The target is a bacterial HxlR family transcriptional regulator.

Target sequence: MCRPPAVVVLSELPGRPCSIAAALEVVGDRWALLAVREVHLGAHRFSDVLAGTGAPRDRLAARLKDLVAAGVLERRPYQDAPPRSDHHLTEAGRELVPVLAALRTWGRRWAVEDEDASTG

Starting nanobody, numbered sequentially along its chain: DVQLVESGGGLVQPGGSLRLSCAYSGSISGIIFMDWYRQAPGKERELVAGIFAGSTDYADSTNYADSVKGRFTISRDSAKNTVYLQMNSLKPEDTAVYYCNAEVDRGKKYYDYWGQGTQVTVSS

Backbone model:
């Protein structure tokens, strides 16, 4: 397990220094957490994460780069010629999955219209 | 599409245990969340425990309502297409109809499937 390359210095955060604010420096963009969701669901290649998130291509590319730099994701080679890599959760990334589950629980109660079970 | 059938409910004394089962069948690919909810008379349906399904590379993530943490355990057996809720140290306030729920991704469409429920009654 590689140590995350970036550590947020709490005393340098604007306002109240807290670990919530530090976490948001890493994942406070919605595309960041949605990318983690897609990787957890099995999307490893850029194009699969792009399809699952619906993010603009350039925005997703930047978010994936940032998540790798923060040690949330890691790139793994899957092809040698030409060299190609895809994205996988690190230990730090896997620890965000319960956060996504909590966000989903809140969203389902407070942010989504209640709909009957789909017929199809 | 997806059919969910709960079983295992019944009458049990306080402090007792029950194991609920939810068998899922049909077009089961794309299930993202598998949850147990409960609804007591006159109350809103509430989440009890849930599974955020992982791909073959990642373990499932489980979560629990505060009122059941340490007493209830959710699990699944993918070979049997079944989700379980092991309920220990049952209390009268756990009395409710328990529902299995699956949230399924069909590309850009959200689908939400519910079972018919199974009654759990905790009574002295």
């Amino acid at each position: 397990m590689c140590r995350p390359p970036a550590v947020v210095v709490l005393s340098e955060l604007p306002g109240r220094p807290c670990s919530i604010a530090a976490a948001l420096e890493v994942v406070g963009d919605r595309w960041a957490l949605l990318a983690v969701r897609e990787v957890h669901l099995g999307a490893h290649r850029f194009s699969d994460v792009l399809a699952g998130t619906g993010a603009p291509r350039d925005r997703l590319a930047a978010r994936l780069k940032d998540l790798v730099a923060a040690g949330v994701l890691e790139r793994r080679p899957y092809q040698d010629a030409p060299p190609r890599s895809d994205h996988h959760l690190t230990e730090a990334g896997r620890e965000l999955v319960p956060v996504l589950a909590a966000l989903r629980t809140w969203g389902r109660r407070w942010a989504v219209e209640d709909e009957d079970a789909s017929t199809g | 599409d997806v059919q969910l059938v709960e079983s295992g409910g019944g009458l049990v004394q306080p402090g007792g245990s029950l194991r609920l089962s939810c068998a899922y069948s049909g077009s089961i690919s794309g299930i993202i969340f598998m949850d147990w909810y409960r609804q007591a008379p006159g109350k809103e349906r509430e989440l009890v425990a849930g599974i955020f399904a992982g791909s073959t590379d990642y373990a499932d993530s489980t979560n629990y309502a505060d009122s059941v943490k340490g007493r209830f355990t959710i699990s699944r057996d993918s070979a049997k297409n079944t989700v379980y809720l092991q309920m220990n140290s049952l209390k009268p306030e756990d009395t409710a109809v328990y529902y299995c729920n699956a949230e399924v991704d069909r590309g850009k469409k959200y689908y939400d499937y519910w079972g018919q429920g199974t009654q759990v009654t905790v009574s002295s």

Every structure and binding outcome here is predicted by computation, and none is measured.

The first trial puts phenylalanine in place of Tyr58, in the nanobody's CDR2, and gives a poorer predicted binder. The tyrosine rests against the target's Val39, His40, His44, Leu89 and Arg94, and hydrogen bonds to the Leu89 backbone. Phenylalanine, which lacks the hydroxyl, keeps only the packing with Leu89 and Arg94, suggesting that the bond helps seat the ring. The starting design remains the baseline.

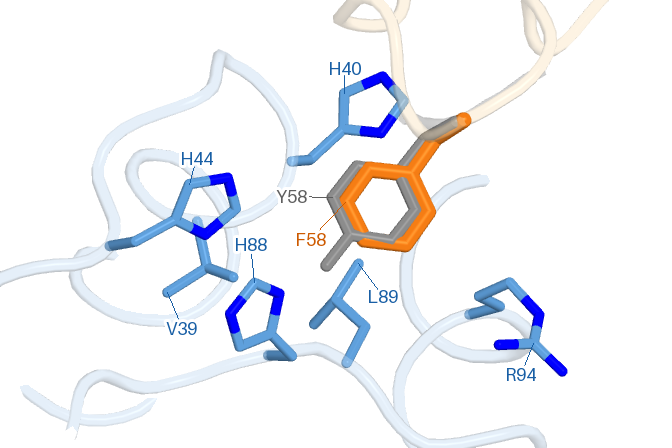
Phenylalanine (orange) in place of Tyr58 (gray), with target residues including His40, His44, Leu89 and Arg94 in blue. Each close-up shows one of several predicted models, with close polar atoms joined by dashes; the text counts only contacts that most of the models share.

Histidine in place of Tyr111, in CDR3, leaves predicted binding about the same. Neither ring holds a steady contact with the target, and the mutation is not kept.

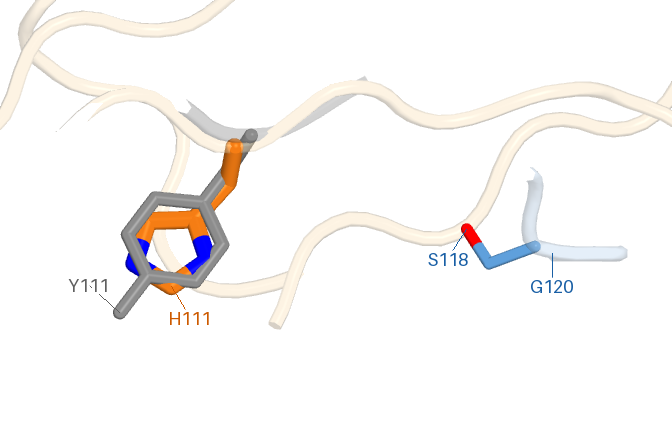
Histidine in place of Tyr111, with the target's Ser118 and Gly120.

With glycine in place of Phe33, in CDR1, the nanobody is a better predicted binder. The phenylalanine lies against the target's Arg104, which glycine only grazes. Elsewhere, the binder's Ser55 and Asn63 gain hydrogen bonds to the target's His40 backbone and Thr105 respectively, and its Glu103 gains packing against target Arg108, while its Ile32 and Phe52 lose touch with target Leu41. Removing the bulky ring may let the surfaces settle differently. This design becomes the baseline.

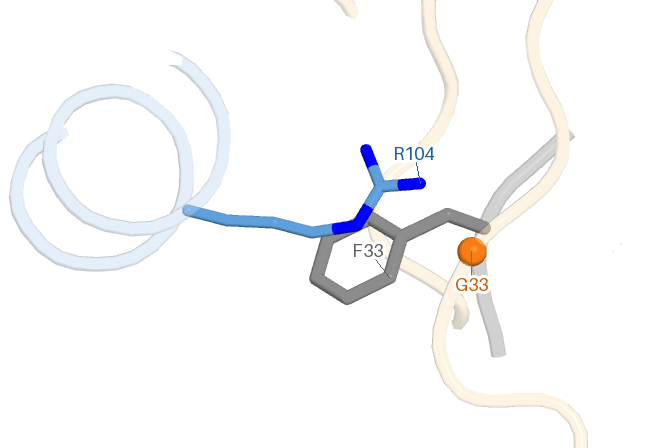
Glycine in place of Phe33, with the target's Arg104.

The next trial combines three CDR2 mutations: methionine in place of Ala53, serine in place of Gly54 and serine in place of Thr56. The result is a poorer predicted binder. Residue 53 keeps its backbone hydrogen bond to the target's His40, Ser54 packs against that histidine and bonds to its backbone, and residue 56 still has no lasting contact. The binder's Ile32 regains target Leu41, but its Ser55 loses both Leu41 and a bond to the His40 backbone. The trade may be unfavorable, though no single mutation can be blamed. All three are dropped.

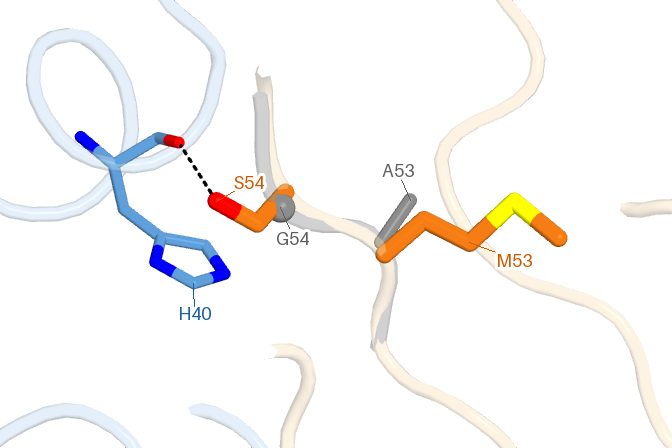
Methionine in place of Ala53 and serine in place of Gly54, with the target's His40.

Proline in place of Tyr113, at the end of CDR3, makes a better predicted binder. Neither residue engages the target steadily, but the backbone of the binder's Ile51 gains a hydrogen bond to target Arg104. Proline restricts backbone motion, so it may act indirectly through the shape of the loop. It joins Gly33 in the baseline.

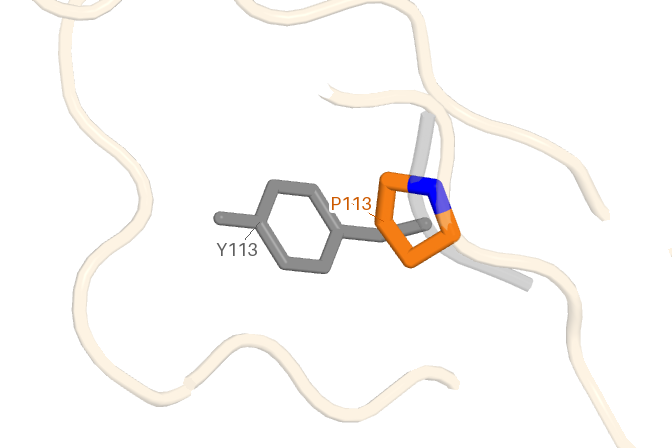
Proline in place of Tyr113, with no target residue near enough to draw.

Serine in place of Thr56 in CDR2, together with valine in place of Asp105 and threonine in place of Asp112 in CDR3, yields a better predicted binder. Positions 56 and 105 have no stable contact before or after. Position 112 exchanges a salt bridge with the target's Arg108 for packing against its Asp114. A neutral side chain may be more comfortable beside that acid, but the trial cannot separate the three mutations. All enter the baseline.

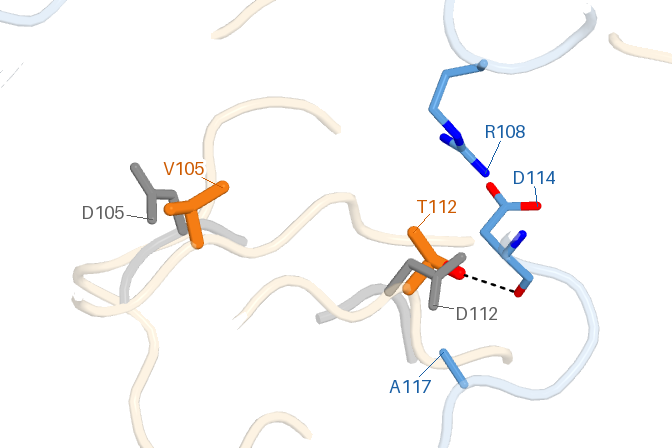
Threonine in place of Asp112 and valine in place of Asp105, with the target's Arg108, Asp114 and Ala117.

With serine in place of Asp35, in CDR1, the design is a far poorer predicted binder. The aspartate forms salt bridges with both Arg104 and Arg108, one turn apart on a target helix. Short, uncharged serine only brushes Arg104, and the binder's Ile51 also loses its bond to that arginine. This positive patch appears to need a negative partner, and Asp35 stays.

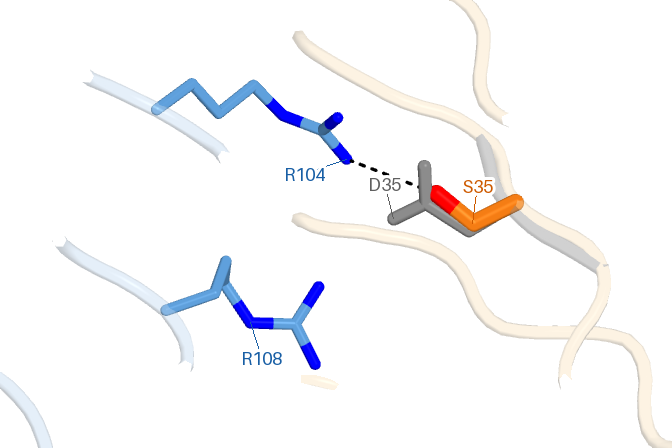
Serine in place of Asp35, with the target's Arg104 and Arg108.

Isoleucine in place of Tyr58 produces a much poorer predicted binder. Of the tyrosine's contacts, only packing against the target's His40 survives. A short, branched side chain probably cannot span the site, and it has no hydroxyl to offer the backbone of target Leu89. A hydrogen bond gained between the binder's Asn63 and target Thr105 does not compensate, and the baseline stands.

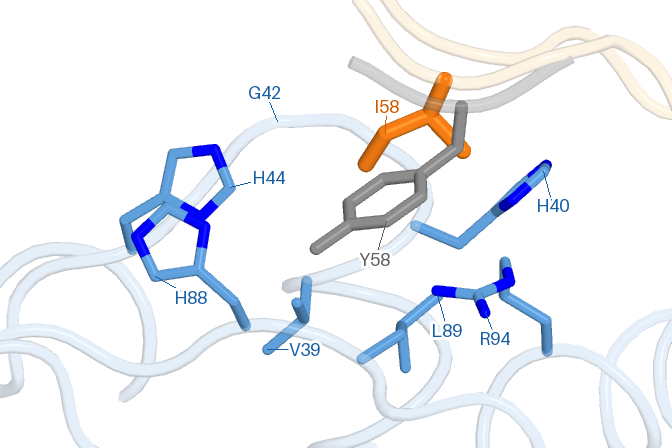
Isoleucine in place of Tyr58, with target residues including Val39, His40, His44, Leu89 and Arg94.

A design with arginine in place of Glu103, in CDR3, is a far poorer predicted binder. The glutamate lies against the target's Arg104 and Arg108 and forms a salt bridge with Arg104. The variant cannot be placed reliably on the target, so its contacts are unknown, but repulsion between like charges is a likely cause. Glu103 is retained.

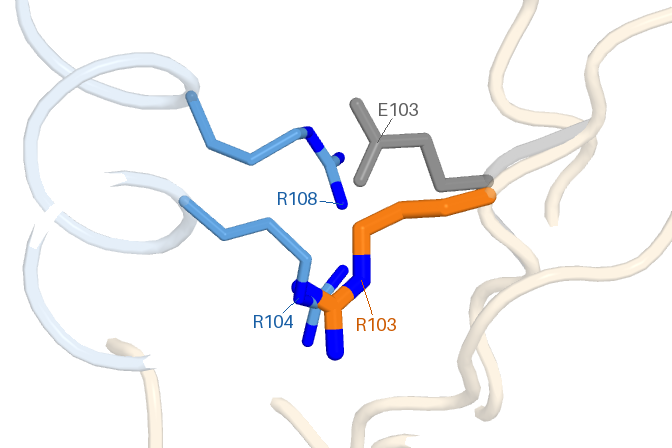
Arginine in place of Glu103, with the variant laid onto the baseline's pose beside the target's Arg104 and Arg108.

Phenylalanine in place of Tyr110, in CDR3, gives a comparable predicted binder. Either ring sits against the target's Val112, so the hydroxyl seems dispensable at this nonpolar contact. The binder's Tyr111 picks up packing with target Ala117 to no evident benefit, and the baseline is unchanged.

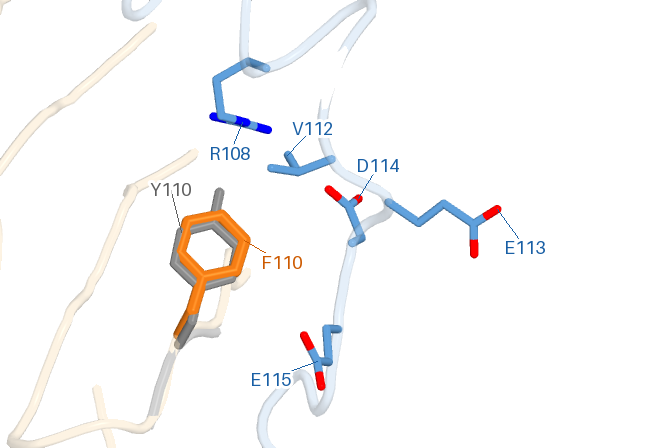
Phenylalanine in place of Tyr110, with target residues including Arg108, Val112 and Asp114.

Predicted binding holds about level with phenylalanine in place of Tyr111. With or without its hydroxyl, this CDR3 ring finds no steady partner on the target. The tyrosine stays.

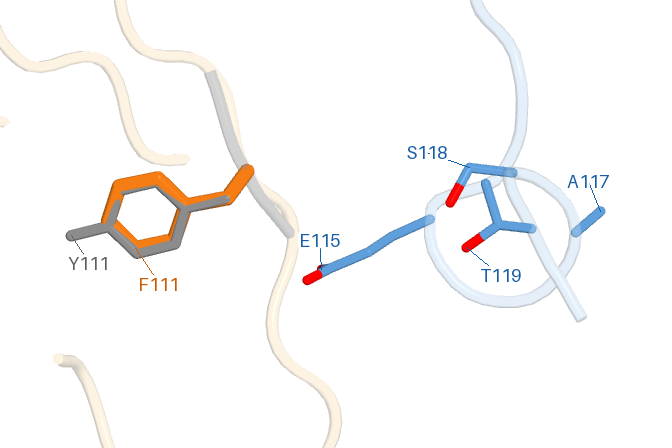
Phenylalanine in place of Tyr111, with the target's Glu115, Ala117, Ser118 and Thr119.

Valine in place of Tyr58 makes the nanobody a far poorer predicted binder. Valine touches the target's His40 and Leu89 but gives up Val39, His44, Arg94 and the hydrogen bond to Leu89. Although the binder's Ser55 gains a backbone-to-backbone bond with target His40, valine, like isoleucine, seems too small to stand in for the ring. It is not kept.

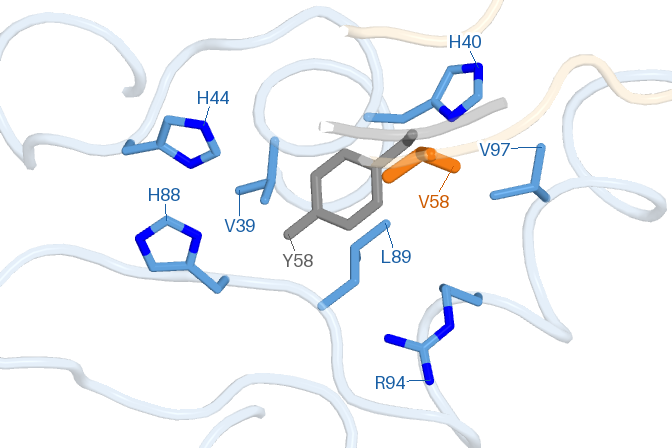
Valine in place of Tyr58, with target residues including Val39, His40, His44, Leu89 and Arg94.

The variant with arginine in place of Tyr58 is a poorer predicted binder. Arginine is long but settles on no target residue, so length alone appears insufficient. Nearby, the binder's Asp57 loses its hydrogen bond to target His44, while its Ser55 leaves target Leu41 and swaps its bond to the His40 backbone for one made through its own backbone. The contacts do not explain why arginine costs less than isoleucine or valine. Tyr58 remains.

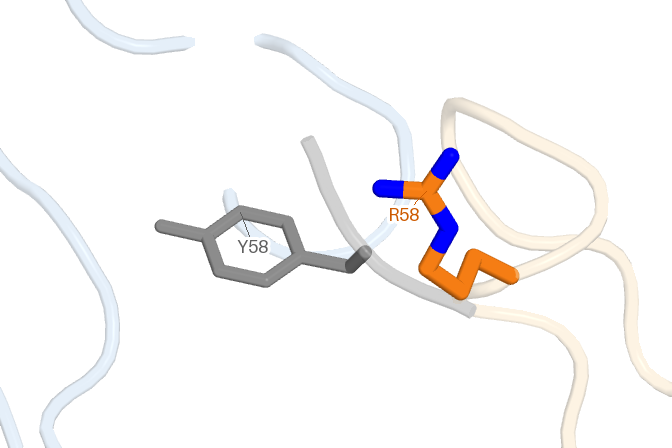
Arginine in place of Tyr58, with the baseline laid onto the new pose and no target residue near enough to draw.

Alanine in place of Tyr111 is neither a clearly better nor a clearly poorer predicted binder. Removing the ring sacrifices no steady contact, and a hydrogen bond gained between the binder's Asn63 and target Thr105 makes no evident difference. The baseline is kept.

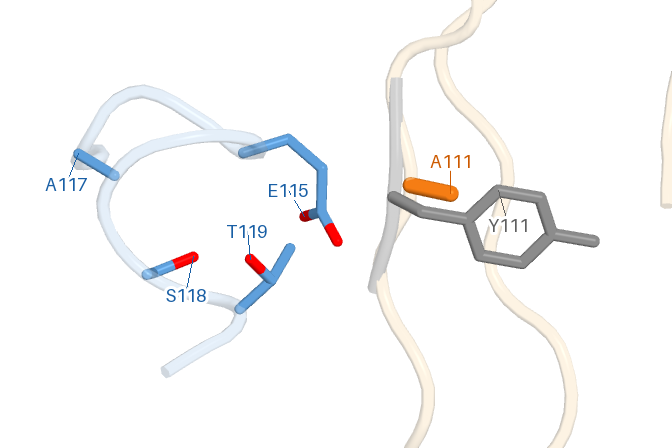
Alanine in place of Tyr111, with the target's Glu115, Ala117, Ser118 and Thr119.

Another trial combines methionine in place of Phe52, in CDR2, with two reversions: phenylalanine in place of Gly33 and tyrosine in place of Pro113. This is a far poorer predicted binder. In the baseline, Phe52 nestles among the target's His40, Val97, Leu100 and Ala101, whereas Gly33 only skims target Arg104 and Pro113 has no steady contact. The variant has no trustworthy bound arrangement to compare. Flexible methionine may cover that largely nonpolar patch less well, but two earlier gains are undone at once, so its share is unknown. None of these mutations is kept.

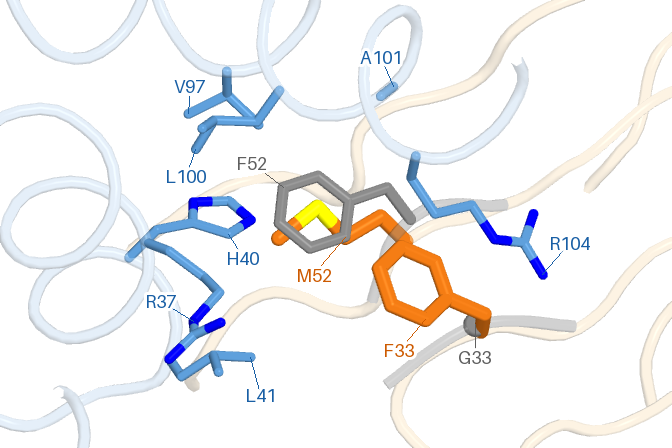
Methionine in place of Phe52 and phenylalanine in place of Gly33, with target residues including His40, Val97, Leu100, Ala101 and Arg104.

The best design overall carries Gly33, Ser56, Val105, Thr112 and Pro113. It is a far better predicted binder than the starting nanobody, and its interface is modelled with confidence.

Final sequence: DVQLVESGGGLVQPGGSLRLSCAYSGSISGIIGMDWYRQAPGKERELVAGIFAGSSDYADSTNYADSVKGRFTISRDSAKNTVYLQMNSLKPEDTAVYYCNAEVVRGKKYYTPWGQGTQVTVSS

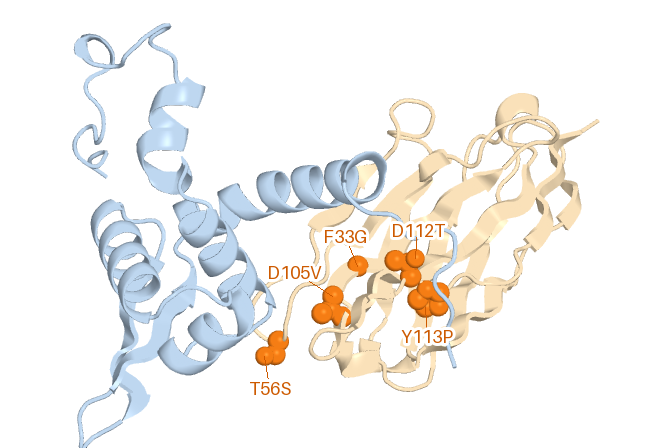
The whole final complex, with the target pale blue, the binder pale orange and the side chains that differ from the start as orange spheres.

Against this target, the predictions favor acidic side chains facing its Arg104 and Arg108, supplied by the binder's Asp35 and Glu103 and supported by a hydrogen bond from Asn101. They also favor an aromatic CDR2. Tyrosine at 58 outperforms every replacement tried, probably because it both packs broadly and bonds to the target's Leu89 backbone. The binder's Phe52, never tested alone, covers the patch around target Val97 and Leu100, while its Ala53, Ser55 and Asp57 make hydrogen bonds around target His40 and His44.

Around this core, the predictions favor glycine at binder position 33, proline at 113, and Ser56, Val105 and Thr112 as a set. Position 110 accepts tyrosine or phenylalanine, and 111 tolerates every substitution tried. The changes to avoid are removing the charge at 35, reversing it at 103, and giving up the ring or hydroxyl at 58.